# Meeting Charge and Grease on a Helical Surface: A Nanobody Case Study

Some protein surfaces ask two things of a binder at once. The site considered here, on a DUF3077 domain-containing protein from Pseudomonas, was mostly helical. It set leucines and a tyrosine among several acidic side chains and two arginines, with a loop rich in proline and alanine at its edge. A binder had to cover the greasy patches without leaving the charged groups unanswered. The binder was a nanobody, a single antibody domain that reaches its target mainly through three loops, CDR1, CDR2 and CDR3.

The structures and the effects on binding were all computed from models; none has been tested by experiment.

Target sequence: MIKPTPNPPSPRNGHLFTVSPDIQTEALLANASEDLLSISAIAADLADDVEGRSRSVALAISRMADGVYLLVERALDHIDSPNPAAPAVKA

Starting nanobody sequence: QVQLVESGGGLVQAGGSLRLSCAASGFEGGFRALYWYRQAPGKEREWVAAILISSGTSEYADSVKGRFTISRDNAKNTVYLQMNSLKPEDTAVYYCYVRDGGKYWGQGTQVTVSA

Modelled complex:
């Protein structure tokens, strides 16, 4: 179904209720983060079943997935505002 | 009840070393990654280091690479930040952070590096 009013988007004010890009991005990155953990675990498991060059490749894949996971989680942290305005620990 | 407690901060001379600890409790089934952040007075909080608990894979901010080492002791649910060759620019409150079903910050530990 085609919308009859292809207006240019008003910057945040004329919106009915639009999903914040940060909320959608957070969900996408969280899903990617889970996939990276799975890739790492699968590669580590493969490394235990093979030897030589194949083992080295599997370990490299696992390590790369770990590194990318940590980068994605940093990006999620930045989106979530790293400000300690609401500390988890109180006196 | 989820809790993160930092310790090991203090006053040290430039070139010295400190080891920070972040003890985690209340995470059912453990946690996946832990991050160290720091915040100097009047500055934005900045990321310092991260570790993936399962593998020990670690990442560092460029400003601390080669001087800081993050490590874990899974039996104690504790992550460490070994800080060597400290500089006055490293002076900050250091926080550990875990994102696992929620966002959890410790209360921080002060590190002060004097010239």
């Amino acid at each position: 179904m085609i919308k009859p009013t292809p207006n240019p988007p008003s910057p945040r004010n004329g919106h009915l209720f639009t999903v914040s890009p940060d909320i959608q991005t957070e969900a996408l990155l969280a899903n990617a983060s889970e996939d990276l953990l799975s890739i790492s675990a699968i590669a580590a498991d493969l490394a235990d079943d093979v030897e030589g060059r194949s083992r080295s490749v599997a370990l490299a894949i696992s390590r790369m997935a770990d590194g990318v996971y940590l980068l994605v989680e940093r990006a999620l942290d930045h989106i979530d505002s790293p400000n300690p305005a609401a500390p988890a620990v109180k006196a | 009840q989820v809790q993160l407690v930092e310790s090991g901060g203090g006053l040290v001379q430039a070139g010295g070393s400190l080891r920070l600890s972040c003890a985690a409790s209340g995470f059912e089934g453990g946690f996946r990654a832990l991050y160290w952040y720091r915040q100097a007075p009047g500055k934005e909080r900045e990321w310092v280091a991260a570790i993936l608990i399962s593998s020990g894979t670690s990442e560092y901010a460029d400003s601390v690479k080669g001087r800081f080492t993050i490590s874990r002791d899974n039996a104690k649910n504790t992550v460490y930040l070994q800080m060597n060759s400290l500089k006055p620019e490293d002076t900050a409150v250091y926080y550990c952070y875990v994102r696992d079903g929620g966002k959890y910050w410790g209360q921080g530990t002060q590190v002060t590096v004097s010239a």

Residues were numbered sequentially along each chain, not by an antibody scheme. On the target, Leu37, Tyr69, Leu70, Leu71 and Leu76 supplied the nonpolar surface, Asp66, Glu73, Asp77 and Asp80 the negative charge, and Arg63 and Arg74 the positive charge. In the starting model, the binder's CDR2 lay over target Asp66, Tyr69 and Leu70, while its CDR3 faced target Glu73, Leu76, Asp77 and Asp80. Each trial below altered the current lead, meaning the best design up to that point.

## 1. Leu52 to Lys and Arg99 to Lys

The first trial paired a mutation in CDR2 with one in CDR3. Binder Leu52 rested against target Leu37, Asp66 and Tyr69. Binder Arg99 formed a salt bridge with target Glu73 and touched target Leu76.

Together, the two mutations likely made the nanobody a tighter binder than the current lead, and both were carried forward. Lys52 formed a salt bridge with target Asp66 and lay against Tyr69 and Leu70, while Lys99 made only light contact with the acidic stretch. Elsewhere, binder Arg32 lost its salt bridge with target Glu34. The new charge pairing at Asp66 may have helped, but the trial did not separate the two changes.

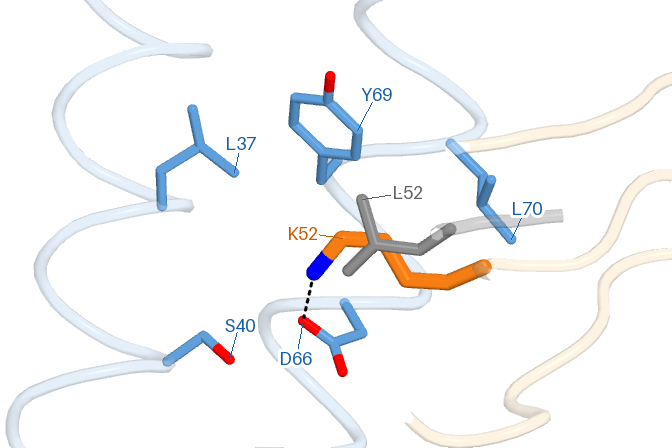
Close-up of Leu52 to Lys, with the old side chain in gray, the new one in orange and target residues Leu37, Ser40, Asp66, Tyr69 and Leu70 in blue. Throughout, dashed lines are the polar contacts of just the one model drawn; the discussion ignores those that don't recur across predictions.

## 2. Glu28 to Pro, Leu34 to Met and Thr57 to Val

Binder Glu28 and Leu34, both in CDR1, had no steady contact with the target. Binder Thr57, in CDR2, lay against target Asp66.

Affinity annotation (Glu28 to Pro, Leu34 to Met, Thr57 to Val): a predicted improvement over the current lead. All three mutations were kept. Pro28 and Met34 still made no steady contact, whereas Val57 touched target Arg63 as well as Asp66. That wider contact was the only visible clue, and it did not show which of the three mutations mattered.

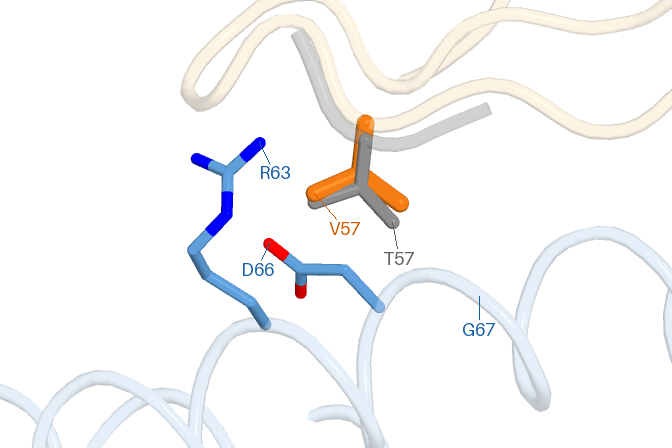
Close-up of Thr57 to Val, with target residues Arg63, Asp66 and Gly67.

## 3. Ser55 to Asp, Lys99 to Arg and Lys103 to Gly

In CDR2, binder Ser55 hydrogen-bonded to target Asp66 and, through its own backbone, to target Arg63. In CDR3, binder Lys99 lightly touched target Glu73, Leu76 and Asp77, and binder Lys103 held a salt bridge with target Asp80.

As a variant of the current lead, the triple mutant was predicted to be a much weaker binder of the target, and the lead stood. The model could not settle the binder on the site with any assurance, so no new contacts could be read. Charge offers a plausible reason: Asp55 put a negative group near target Asp66, and Gly103 removed the positive partner of Asp80.

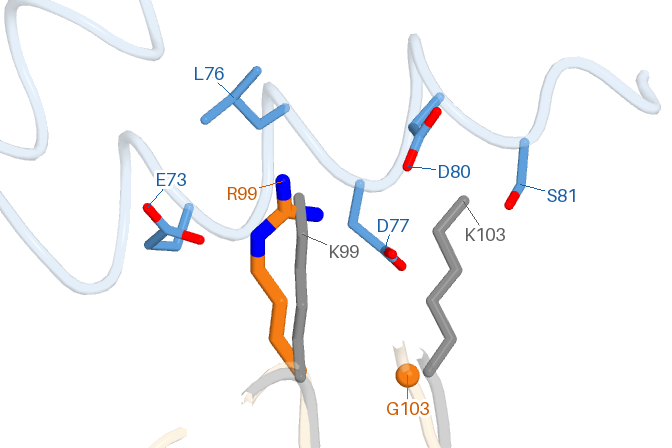
Close-up of Lys99 to Arg and Lys103 to Gly, laid onto the earlier design's pose, with target residues Glu73, Leu76, Asp77, Asp80 and Ser81.

## 4. Ala33 to Val, Val57 to Ile and Lys99 to Arg

Binder Ala33, in CDR1, made slight contact with target Tyr69 and Leu70. Binder Val57 lay against target Arg63 and Asp66, and binder Lys99 still lightly touched Glu73, Leu76 and Asp77.

When introduced into this binder, the three mutations were predicted to impair binding to the target severely, so none was retained. Again the modeled placement was too uncertain to yield contacts. All three replacements kept the general character of the originals but were larger, so crowding is possible, though nothing in the model confirmed it.

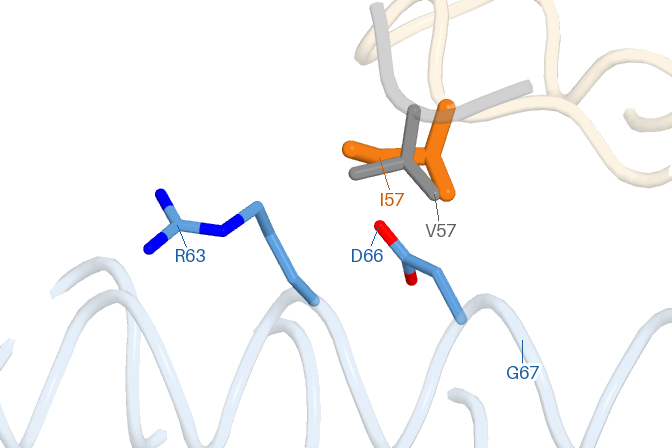
Close-up of Val57 to Ile as part of this triple mutant, with target residues Arg63, Asp66 and Gly67.

## 5. Val57 to Ile

Here the CDR2 mutation stood alone. Binder Val57 rested against target Arg63 and Asp66.

The binder with Ile57 was predicted to underperform the current lead, which remained unchanged. Ile57 touched the same two target residues, but the surroundings altered: binder Ser55 lost its backbone hydrogen bond to target Arg63, and binder Lys103 no longer lay against target Asp80. Binder Trp105 gained contact with target Pro87. The slightly larger side chain may have disturbed its neighbors more than it helped locally.

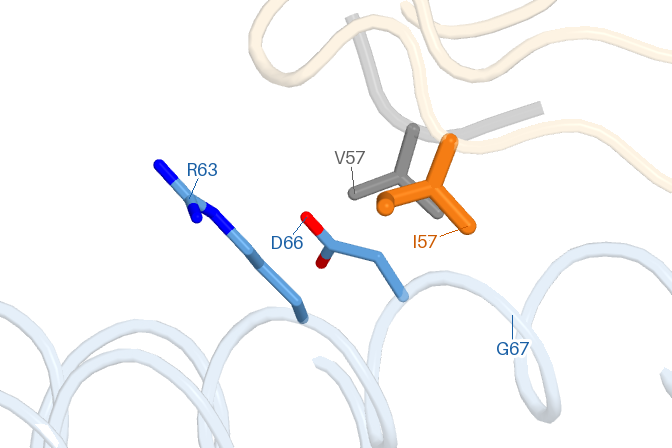
Close-up of Val57 to Ile as a single mutation, with target residues Arg63, Asp66 and Gly67.

## 6. Ala50 to Met and Ser58 to Trp

Both positions belonged to CDR2 and met the same target residue. Binder Ala50 sat against target Leu70, and binder Ser58 touched it only in passing.

The pair likely made the nanobody a far looser binder than the current lead, and both mutations were dropped. No dependable arrangement emerged from the model. Two much larger side chains facing Leu70 may simply have been too bulky, although the trial could not apportion the loss.

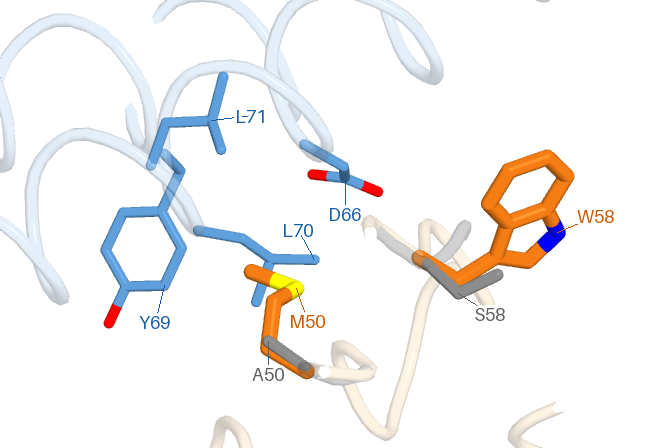
Close-up of Ser58 to Trp and Ala50 to Met, laid onto the earlier design's pose, with target residues Asp66, Tyr69, Leu70 and Leu71.

## 7. Ala33 to Arg

This trial returned to binder Ala33 in CDR1, whose small side chain lightly met target Tyr69 and Leu70.

Affinity annotation (Ala33 to Arg): a large predicted decline from the current lead, which therefore stayed in place. The modeled pose was again unreliable. Since this was a single mutation, the predicted loss belonged to Arg33 itself; a long, charged side chain was probably a poor match for a spot beside a tyrosine and a leucine.

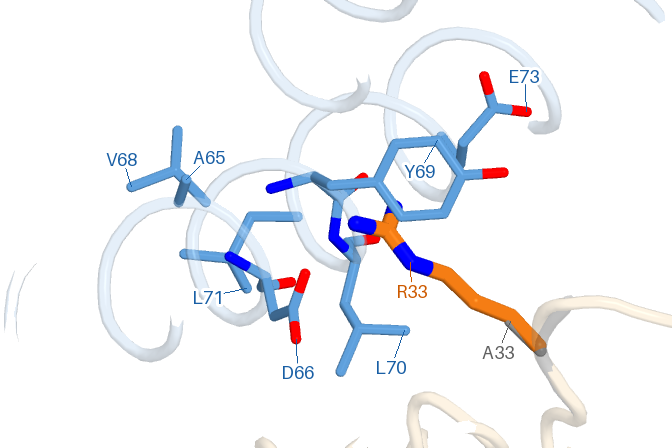
Close-up of Ala33 to Arg, laid onto the earlier design's pose, with target residues Ala65, Asp66, Val68, Tyr69, Leu70, Leu71 and Glu73.

## 8. Tyr35 to Ala

Binder Tyr35, in CDR1, used its side chain to hydrogen-bond to the backbone of target Leu70, and it also lay against target Arg74. The mutation to alanine removed both the ring and the hydroxyl.

As a variant of the current lead, the Ala35 design was predicted to be a far stronger binder of the target, and it became the new lead. Ala35 itself made no steady contact, and the whole binder shifted on the site. The lost contacts do not explain the gain. The smaller side chain may have let the nanobody settle differently, but that remains an inference.

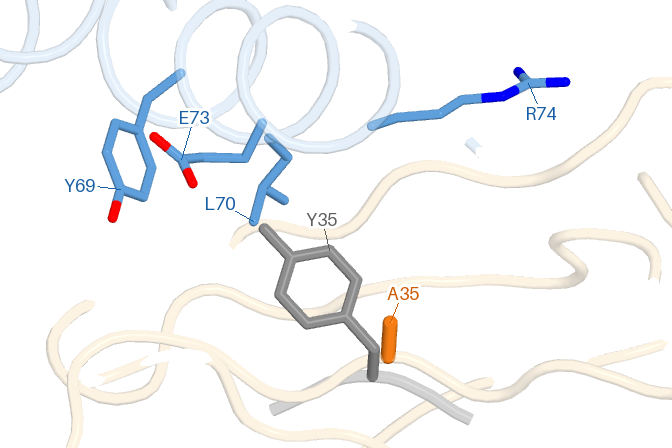
Close-up of Tyr35 to Ala, with target residues Tyr69, Leu70, Glu73 and Arg74.

## 9. Ser58 to Val

Binder Ser58, in CDR2, made slight contact with target Leu70. This mutation exchanged a small polar side chain for a modest nonpolar one.

When introduced into this binder, Val58 was predicted to have essentially no effect on binding to the target, and the lead kept Ser58. Val58 met Leu70 just as lightly as serine had. With so little contact on either side of the exchange, polarity here probably counted for little.

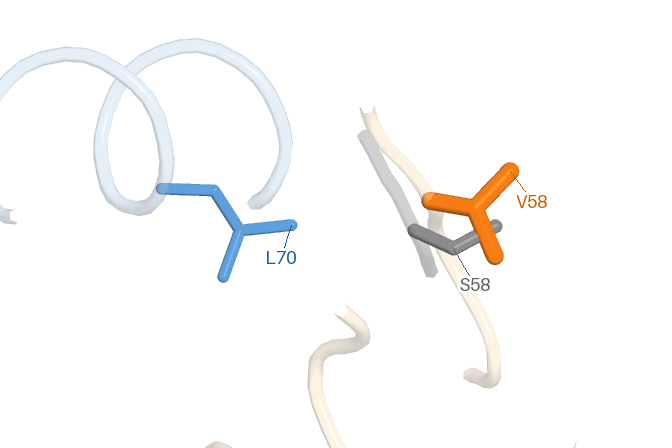
Close-up of Ser58 to Val, with target residue Leu70.

## 10. Lys52 to Leu and Val57 to Thr

These two CDR2 mutations restored the side chains of the starting design. Binder Lys52 formed a salt bridge with target Asp66 and lay against Tyr69 and Leu70, while binder Val57 covered target Arg63 and Asp66.

The binder with Leu52 and Thr57 was predicted to underperform the current lead, and neither mutation was adopted. Leu52 still touched Asp66, Tyr69 and Leu70 but could not form the salt bridge, and Thr57 lost contact with Arg63. The pose shifted, with binder Arg32 gaining contact with target Tyr69 and binder Ala50 losing Leu70. Loss of the charge pairing at Asp66 is a reasonable partial explanation.

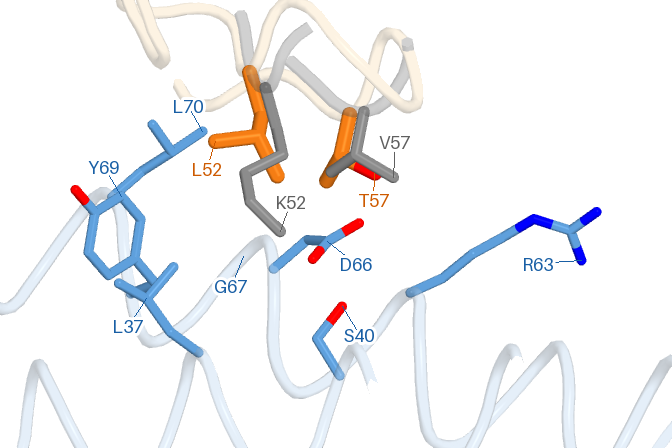
Close-up of Lys52 to Leu and Val57 to Thr, with target residues Leu37, Ser40, Arg63, Asp66, Gly67, Tyr69 and Leu70.

## 11. Lys52 to Leu and Lys99 to Arg

Binder Lys52 was again paired with target Asp66. Binder Lys99, in CDR3, now held salt bridges with both target Glu73 and Asp77.

The two mutations likely made the nanobody a far looser binder than the current lead, which was left as it was. Leu52 kept its nonpolar contacts without the salt bridge, and Arg99 paired with Glu73 alone. The binder shifted; its Tyr37 gained a hydrogen bond to target Asp77, while its Ala50 lost contact with Leu70. Weaker charge pairing at two places may underlie the drop, though the share of each mutation was unresolved.

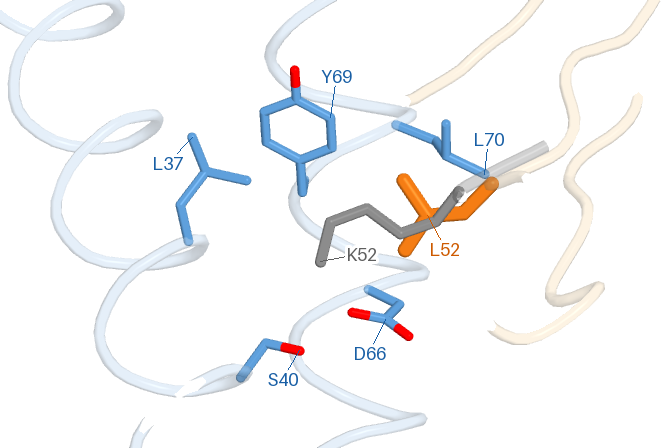
Close-up of Lys52 to Leu, with target residues Leu37, Ser40, Asp66, Tyr69 and Leu70.

## 12. Lys103 to Arg

Binder Lys103, in CDR3, lay against target Asp80 and formed a salt bridge with it. The mutation changed the shape of the side chain but not its positive charge.

Affinity annotation (Lys103 to Arg): no predicted departure from the current lead, which retained Lys103. Arg103 preserved both the contact and the salt bridge with Asp80. Either positive side chain apparently answered this acidic residue.

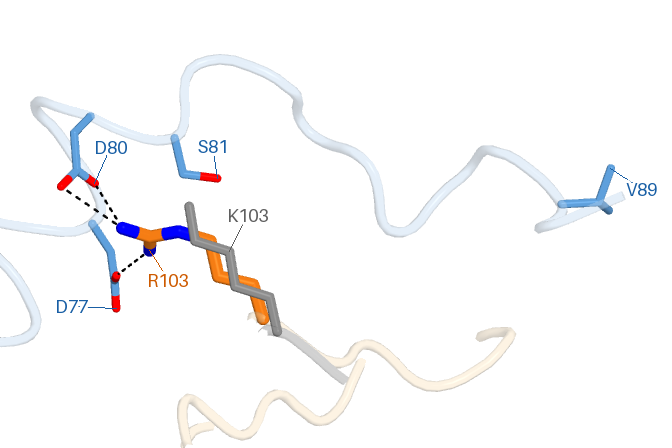
Close-up of Lys103 to Arg, with target residues Asp77, Asp80, Ser81 and Val89.

## 13. Tyr97 to Thr

Binder Tyr97, in CDR3, lay against target Asp77 and hydrogen-bonded to it. Threonine kept a hydroxyl but lacked the aromatic ring.

As a variant of the current lead, the Thr97 design was predicted to be a much weaker binder of the target, so Tyr97 stayed. Thr97 had no steady contact, the pose shifted, and binder Glu59 lost its contact with target Gly67. The smaller side chain probably left Asp77 uncovered, but this trial alone could not separate the value of the ring from that of the hydrogen bond.

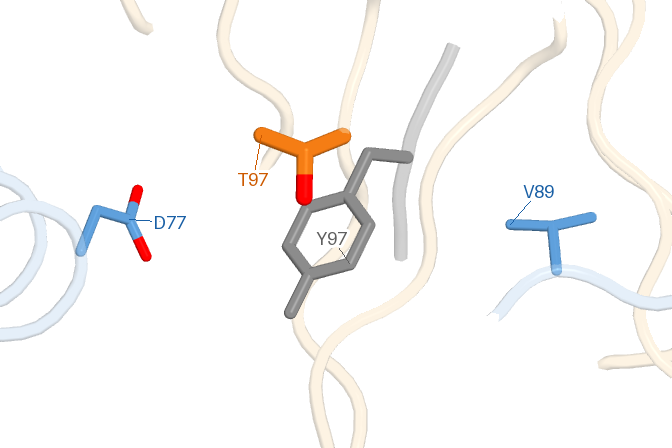
Close-up of Tyr97 to Thr, with target residues Asp77 and Val89.

## 14. Val57 to Glu, Tyr97 to Phe and Lys103 to Gly

Binder Val57 touched target Arg63 and Asp66, binder Tyr97 covered and hydrogen-bonded to target Asp77, and binder Lys103 paired with target Asp80. The first lay in CDR2, the others in CDR3.

When introduced into this binder, the three mutations were predicted to impair binding to the target severely, and all were set aside. The model gave no trustworthy placement. Glu57 added a negative charge near Asp66 while Gly103 removed a positive one near Asp80, a likely mismatch with an acidic surface.

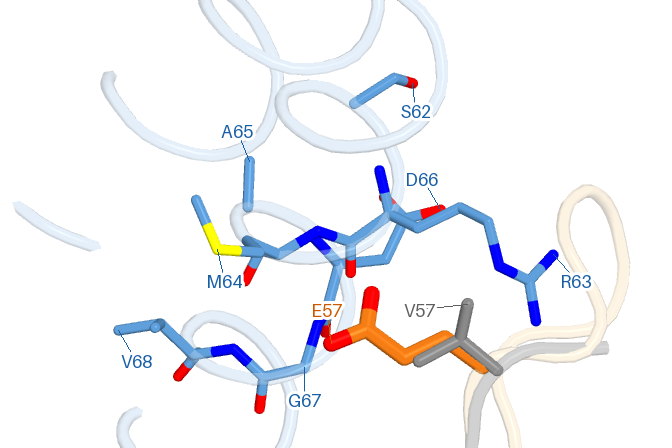
Close-up of Val57 to Glu, laid onto the earlier design's pose, with target residues Ser62, Arg63, Met64, Ala65, Asp66, Gly67 and Val68.

## 15. Ala50 to Phe, Val57 to Asn and Glu59 to Thr

All three mutations fell in CDR2. Binder Ala50 sat against target Leu70, binder Val57 against Arg63 and Asp66, and binder Glu59 against Gly67, Leu70 and Leu71.

The binder with these mutations was predicted to underperform the current lead by a wide margin, and the lead was unchanged. No firm set of contacts could be drawn from the model. The bulk of Phe50 beside Leu70 is one plausible cause, but the three effects remained entangled.

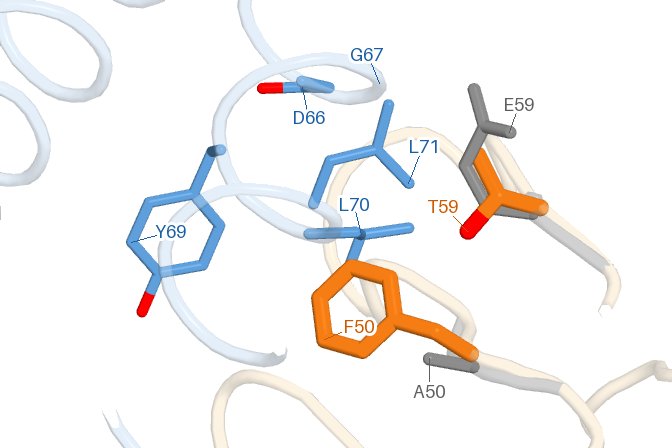
Close-up of Glu59 to Thr and Ala50 to Phe, laid onto the earlier design's pose, with target residues Asp66, Gly67, Tyr69, Leu70 and Leu71.

## 16. Tyr97 to Phe

Binder Tyr97 both lay against target Asp77 and hydrogen-bonded to it. Phenylalanine retained the ring and removed only the hydroxyl.

The mutation likely made the nanobody neither tighter nor looser than the current lead, and Tyr97 was retained. Phe97 still rested against Asp77, without the hydrogen bond. Set beside the Thr97 result, this suggested that the aromatic ring mattered more than the hydroxyl.

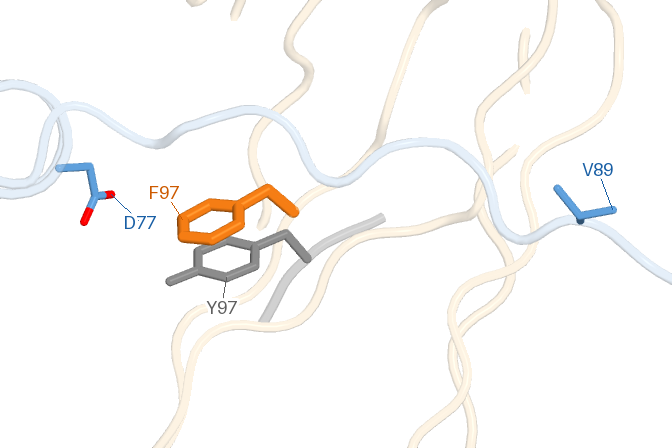
Close-up of Tyr97 to Phe, with target residues Asp77 and Val89.

## 17. Arg32 to Asp and Val57 to Thr

Binder Arg32, in CDR1, lay against target Leu37, and binder Val57, in CDR2, against target Arg63 and Asp66. The first mutation reversed a charge; the second restored the threonine of the starting design.

Affinity annotation (Arg32 to Asp, Val57 to Thr): no predicted departure from the current lead, so neither was carried forward. Asp32 still touched Leu37, while Thr57 kept Asp66 but lost Arg63, and the pose shifted. Arg32 had no charged partner in the lead, which may be why reversing its charge cost little. Opposing effects could also have canceled.

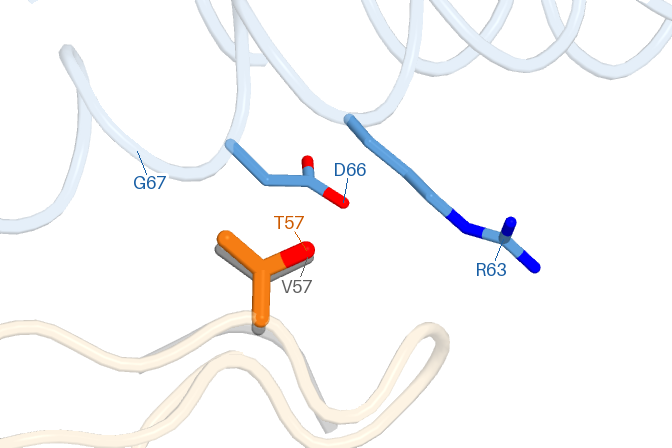
Close-up of Val57 to Thr, with target residues Arg63, Asp66 and Gly67.

## The Best Design

The lead established by Tyr35 to Ala was the overall best. It carried Pro28, Met34, Ala35, Lys52, Val57 and Lys99, and was predicted to bind far better than the starting nanobody. Confidence in its modeled interface was only moderate.

Final nanobody sequence: QVQLVESGGGLVQAGGSLRLSCAASGFPGGFRAMAWYRQAPGKEREWVAAIKISSGVSEYADSVKGRFTISRDNAKNTVYLQMNSLKPEDTAVYYCYVKDGGKYWGQGTQVTVSA

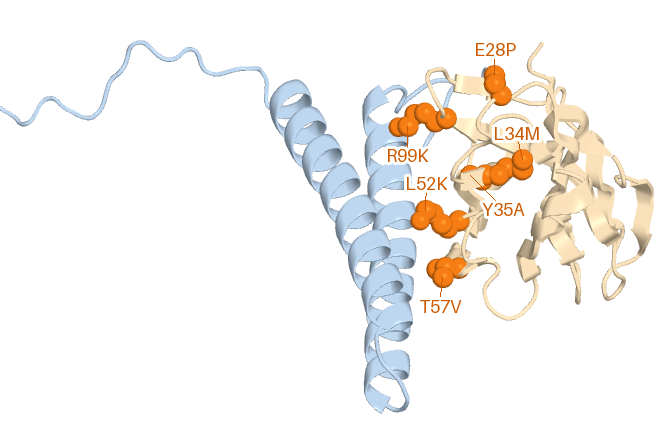
The whole final complex, with the target in pale blue, the binder in pale orange and the side chains that differ from the start shown as orange spheres.

## What This Target Wants from a Binder

The predictions favored positive charge opposite the target's acidic residues. Lys52 faced Asp66, Lys99 faced Glu73 and Asp77, and Lys103 faced Asp80. At position 103, arginine served as well as lysine. Leucine at 52 and arginine at 99 appeared only in combinations once the lysines were in place, so the case for lysine at each is suggestive. The predictions also favored an aromatic residue at 97, where tyrosine and phenylalanine were equivalent and threonine was much worse.

Around target Tyr69 and Leu70, small side chains were favored. Alanine suited position 33, where arginine alone was highly unfavorable, and position 35, where it greatly outperformed tyrosine. Alanine at 50 also looked preferable, though larger residues there were tried only alongside other mutations. Position 58 accepted serine or valine; tryptophan failed only in combination.

At 57, valine was favored over isoleucine, while its advantage over threonine was unproven. Ser55 and Glu59 contributed contacts worth keeping, but their replacements were never isolated. Position 32 seemed not to need its positive charge, and the roles of 28 and 34 stayed unresolved.

The main things to avoid, on these predictions, were bulk pressed against Tyr69 and Leu70, added negative charge near Asp66, and loss of the positive partner to Asp80. The last two rest on combined mutations and deserve the most caution.